Student: The target is the head-to-tail stopper from Laroyevirus: MIRVDFDVISSMVGPDIPPQRLPHAPRVGDEIELAASGDVFTVKTVTWMLPETIHDEAWVMVRLI

The starting nanobody, numbered sequentially, is: QVQLVESGGGLVQAGASLRLSCAASGSGVDYDLVLFGWYRQAPGKQRELVAAIVSGRTRGNYADSVKGRFTISRDRAKNMVYLQMNSLKPEDTAVYYCNFLDDDYYGAYESWGQGTQVTVSS

Tutor: Every structure and binding effect here is predicted, and none is measured.

Student: The binder's R57, in CDR2, forms a salt bridge with target E31 and a hydrogen bond to the backbone of target G29. Does R57Y strengthen the binder's hold?

Tutor: No, predicted binding gets far weaker, so the starting design remains the parent, our best so far. The variant has no reliable placement on the target. Tyrosine lacks the positive charge that pairs with E31, which probably explains the loss.

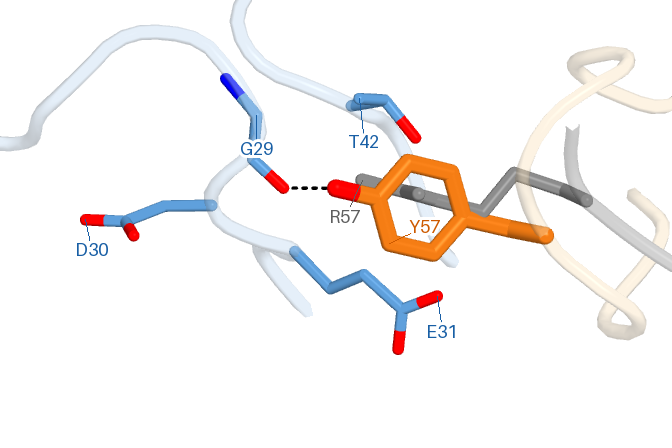
R57Y near target G29, E31 and T42, with the old side chain gray, the new one orange and target residues blue. Only one of the repeated predictions is pictured each time, with dashes for its possible hydrogen bonds; the text follows the consensus of the predictions, so the two can differ.

Student: The binder's L33, in CDR1, makes a backbone hydrogen bond to target K44. Does binding get worse or better with L33S+R57Y?

Tutor: Far worse, most likely, and the parent stays. The predictions again settle on no clear arrangement. R57Y does similar damage alone, so all we learn about serine is that it offers no rescue.

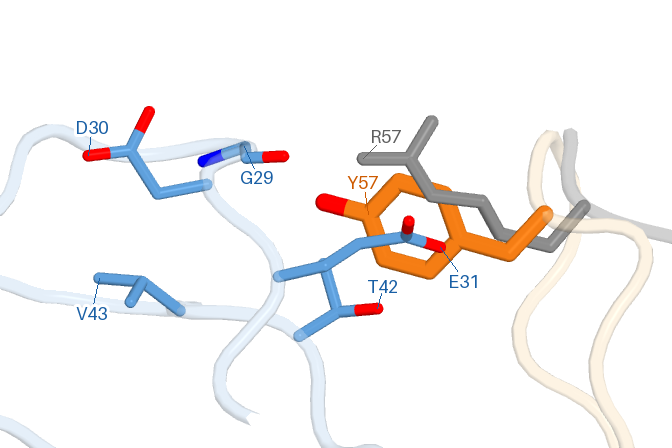
R57Y near target G29, E31 and V43, with the variant laid onto the parent's pose.

Student: The binder's L35, in CDR1, grazes target I9, and its R59, in CDR2, rests against target V40. L35I+R59I: keep or toss?

Tutor: Toss; predicted binding worsens greatly, and the new contacts are too uncertain to read. Isoleucine branches close to the backbone and may fit poorly, and at 59 it also removes a charge. Either swap could be responsible.

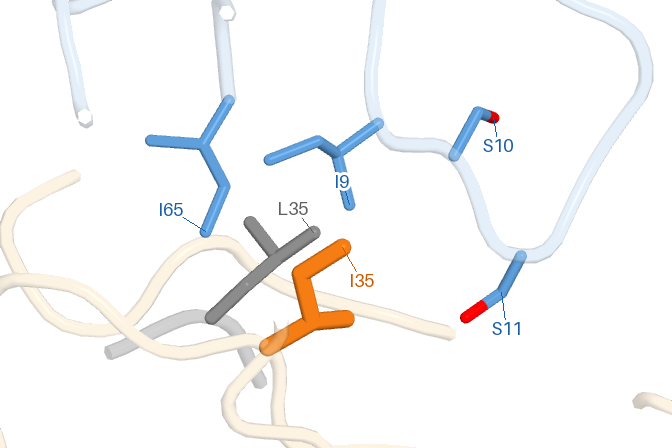
L35I beside target I9, S10, S11 and I65.

Student: What would you expect from L33Y+L35V, at the CDR1 positions that meet target K44 and brush target I9?

Tutor: Probably much weaker binding, so both swaps are dropped. No dependable complex emerges. Tyrosine can make the same backbone bond as leucine, so I suspect shape: a ring may crowd position 33, or valine may leave a gap at 35.

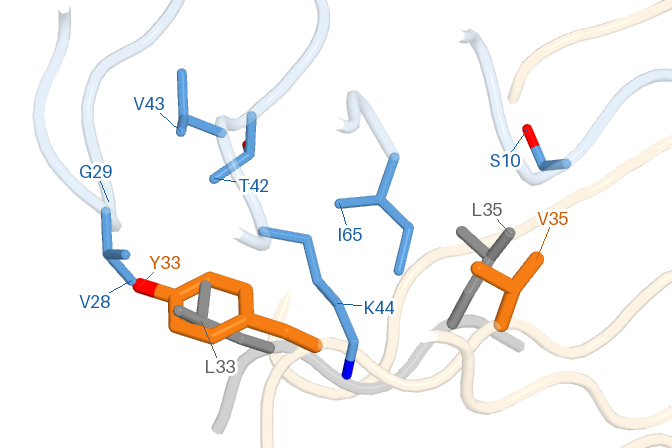
L33Y+L35V among target S10, V28, K44 and I65.

Student: The binder's N61, in CDR2, hydrogen-bonds to the backbone of target V40. How would L33T+N61M, which also alters the partner of target K44, change the interaction?

Tutor: It is predicted to weaken it greatly, leaving the parent in place. Where this design sits is unclear. Methionine cannot reproduce asparagine's side-chain hydrogen bond, but threonine may share the blame.

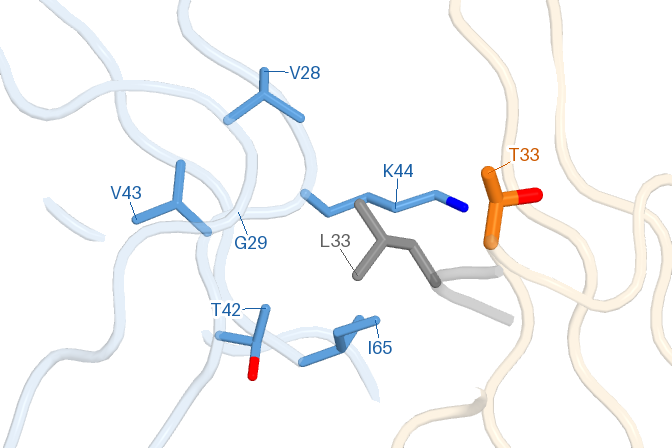
L33T near target V28, V43 and K44, with the variant superimposed on the parent's pose.

Student: In CDR3, the binder's D102 forms a salt bridge with target K44. Does D102L tighten the hold?

Tutor: No, predicted binding gets weaker, and D102 stays. There is no trustworthy geometry to inspect, but leucine presumably leaves the lysine's charge facing a greasy group instead of an acid.

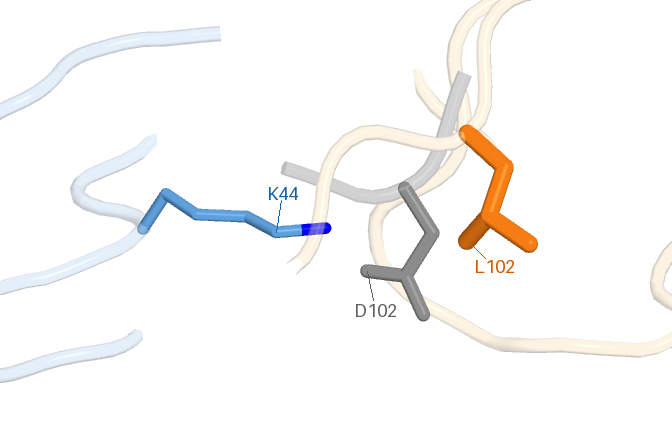
D102L beside target K44.

Student: The binder's Y105, in CDR3, lies against target T45 and hydrogen-bonds to the backbone of target V46. Is binding worse or better with Y105H?

Tutor: Most likely neither, so the parent keeps tyrosine. Histidine loses the V46 bond but still touches T45 and adds target T47. Perhaps the changes cancel, or that bond contributes little.

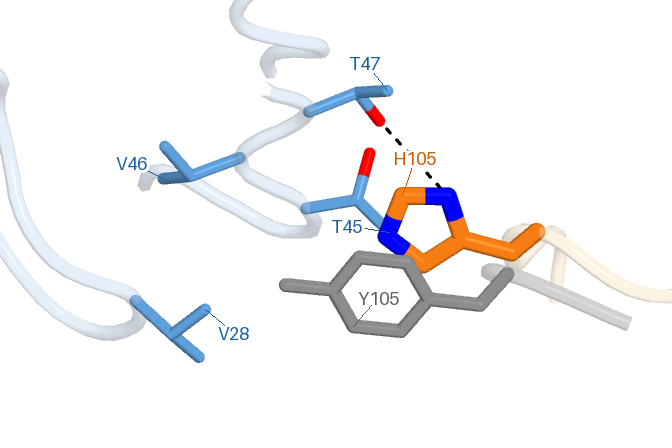
Y105H alongside target T45, V46 and T47.

Student: Also in CDR3, the binder's N99 hydrogen-bonds to target S11, while its D104 only skims target K44, T45 and R63. N99K+D104Q: keep or toss?

Tutor: Toss; computed binding worsens, with no well-defined docking. Lysine may be too long for the spot beside S11, and glutamine removes a negative charge near two basic target residues. The two effects cannot be separated here.

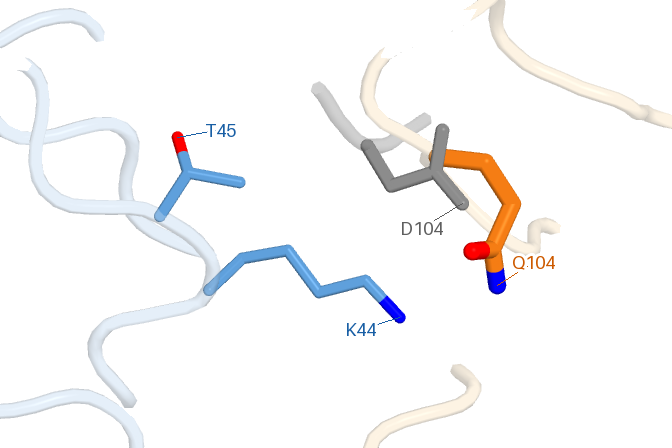
D104Q near target K44 and T45.

Student: What would you expect R59L alone to do, given that the arginine leans on target V40?

Tutor: Probably weaken binding a great deal, so R59 stays. The binder's placement becomes uncertain. Leucine ought to suit a valine neighbor, so that contact doesn't explain the result; arginine's reach or charge may matter.

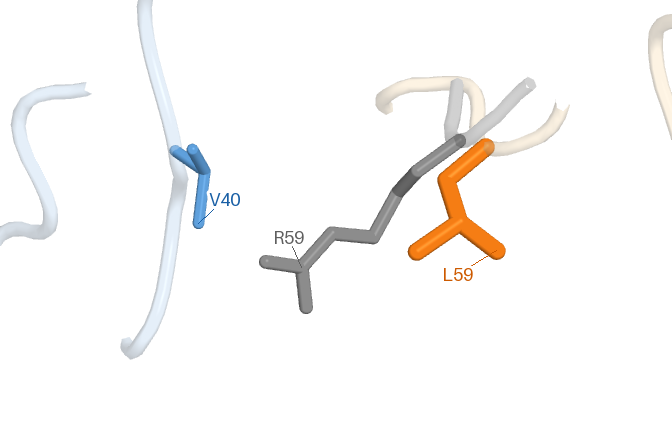
R59L beside target V40, with the variant overlaid on the parent's pose.

Student: The binder's E110, in CDR3, hydrogen-bonds to target S11. How would E110D change the interaction?

Tutor: It would weaken it sharply, by prediction, and is not kept. No convincing bound arrangement appears. Aspartate keeps the charge but is one carbon shorter, which may hold the acid where it cannot bond comfortably.

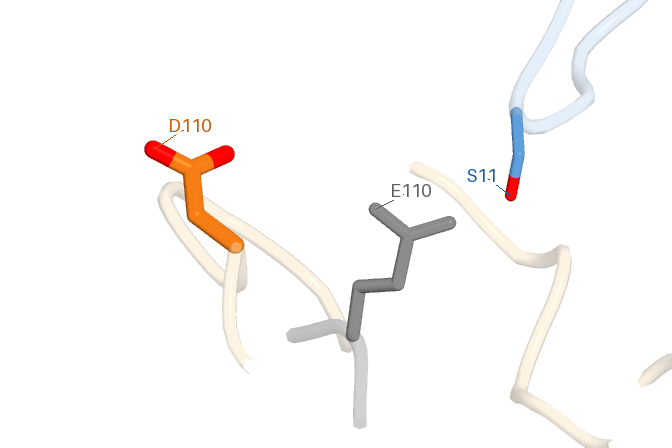
E110D beside target S11, with the variant placed on the parent's pose.

Student: Back in CDR2, R57 engages target G29 and E31, and N61 bonds to the backbone of target V40. Does R57K+N61R strengthen the hold?

Tutor: Yes, predicted binding strengthens, and this design becomes the parent. K57 keeps the G29 backbone bond and rests against E31, though without the salt bridge. R61 gives up the V40 bond and lies against target D39 and F41. Lysine probably preserves a useful positive charge, while arginine covers more surface near an acid, but neither swap can be credited alone.

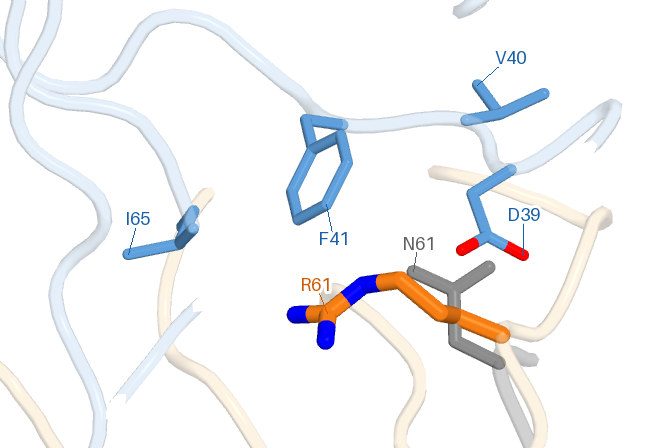
N61R among target D39, V40, F41 and I65.

Student: The binder's Y31, in CDR1, has no lasting target contact, and its L101, in CDR3, touches target I9. Is binding worse or better with Y31E+L101F?

Tutor: Better, most likely, and both swaps join the parent. F101 reaches target I9, S10 and I65, while E31 on the binder still holds nothing steadily. Elsewhere, binder R61 gains a bond to the V40 backbone, and binder Y105 loses its T45 and V46 contacts. The larger ring plausibly fills a hydrophobic patch, although an indirect effect of Y31E remains possible.

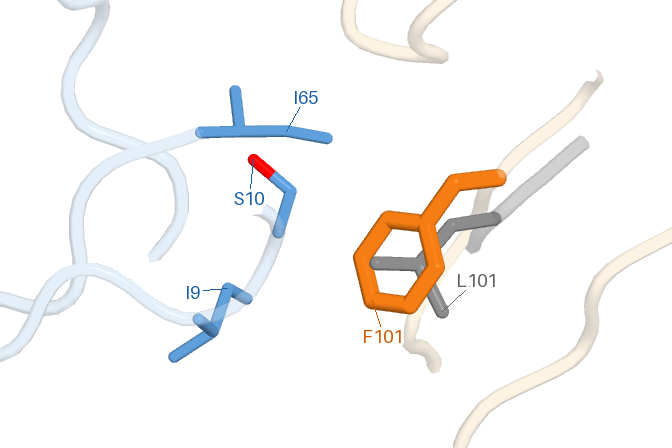
L101F against target I9, S10 and I65.

Student: The binder's R61 now lies along target D39, V40 and F41 and bonds to the backbones of target V40 and I65. R61V: keep or toss?

Tutor: Toss; modelled binding is far worse. Valine touches only D39, and binder L33 loses a contact with target G29. Position 61 seems to need reach and hydrogen-bonding groups, and valine has neither.

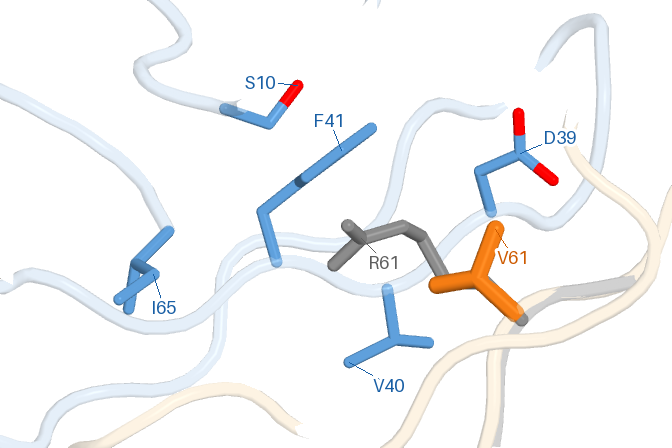
R61V near target D39, V40, F41 and I65.

Student: The binder's F101 covers target I9, S10 and I65, and its D102 pairs with target K44. What would you expect from F101V+D102N?

Tutor: Probably weaker binding, so the parent stands. V101 only brushes target I9 and S11, and N102 holds K44 by a hydrogen bond instead of a salt bridge. Binder D103 gains contact with K44 and binder W112 with S11, but binder K67 loses its salt bridge to target D39. Thinner packing and lost charge pairing may both contribute.

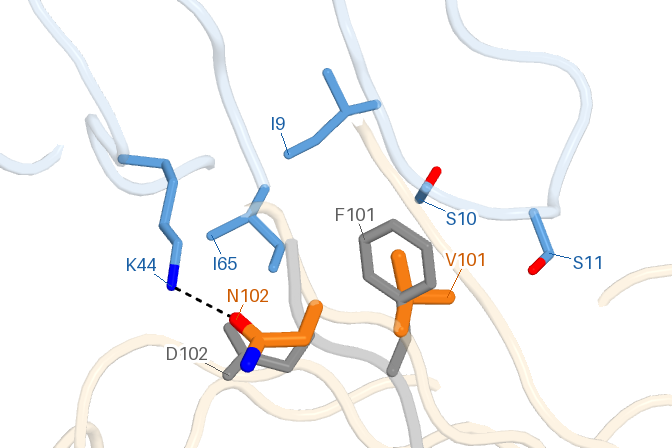
F101V+D102N near target I9, S11, K44 and I65.

Student: In this parent, R59 forms salt bridges with target E31 and E33 besides touching target V40, and D102 still pairs with target K44. How would R59Y+D102T change the interaction?

Tutor: It is expected to weaken it greatly, so neither swap is kept. Y59 retains V40 and hydrogen-bonds to target E31, but both salt bridges go, and T102 hardly reaches K44. Binder K57 gains a salt bridge to target E31, while binder R61 loses its packing against V40. The new charge pair apparently cannot make up for those removed.

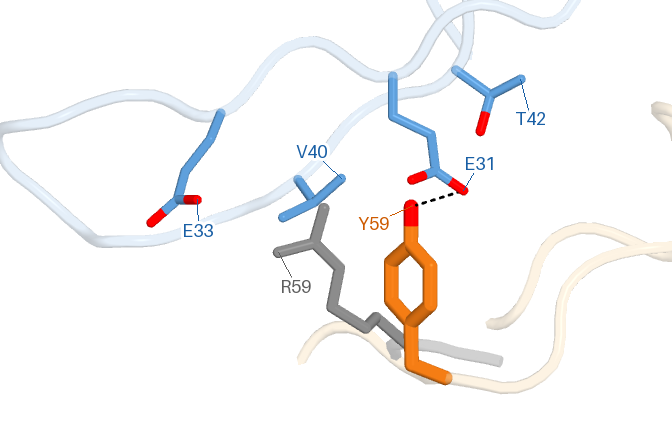
R59Y among target E31, E33, V40 and T42.

Student: The binder's E110 no longer has a steady target contact. Does E110S strengthen the hold?

Tutor: Yes, predicted binding strengthens, making this the parent. S110 hydrogen-bonds to target S11. In the binder's framework, R47 gains contact with target M12, and W112 with S11 and M12. Meanwhile binder R61 lets go of V40, and binder L33 of G29. A small neutral hydroxyl may let this face settle closer. Aspartate also shortens the side chain but keeps the charge, which could explain the contrast, though the parents differ.

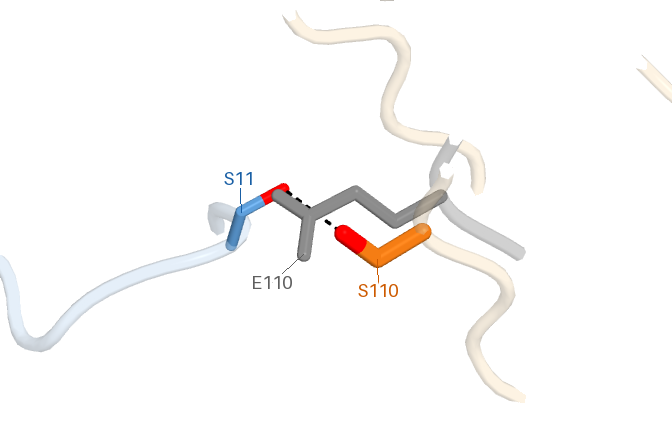
E110S beside target S11.

Student: Which design is best overall?

Tutor: The one carrying Y31E+R57K+N61R+L101F+E110S. It is predicted to bind far better than the start, with moderate confidence in the modelled interface. Its sequence is: QVQLVESGGGLVQAGASLRLSCAASGSGVDEDLVLFGWYRQAPGKQRELVAAIVSGKTRGRYADSVKGRFTISRDRAKNMVYLQMNSLKPEDTAVYYCNFFDDDYYGAYSSWGQGTQVTVSS

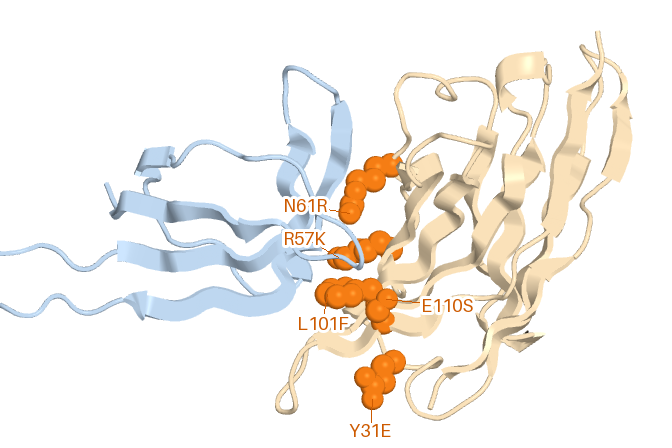
The whole final complex, with the target pale blue, the binder pale orange and side chains that differ from the start as orange spheres.

Student: What does this target want from a binder?

Tutor: The predictions favor long, positive side chains facing its acidic strands. In CDR2, that means lysine or arginine at 57 by target G29 and E31, arginine at 59 for target E31 and E33, and arginine at 61 reaching target F41 and the I65 backbone. Framework K67 pairs with target D39. In CDR3 the charges reverse, with binder D102 and D103 meeting target K44 and R63.

Along the target loop from I9 to M12, they favor a large hydrophobic ring at binder position 101 and compact, neutral hydrogen bonders at 99 and 110, with framework Y39, R47 and W112 against M12. Several of these preferences rest on paired swaps or contacts alone. Binder position 105 tolerates histidine.

They disfavor uncharged replacements at 57, 59 or 102, valine at 61, aspartate at 110, and probably a small residue at 101. Every design altering binder L33 or L35 also fares badly, though always with a second swap present, so keeping those leucines is the cautious choice.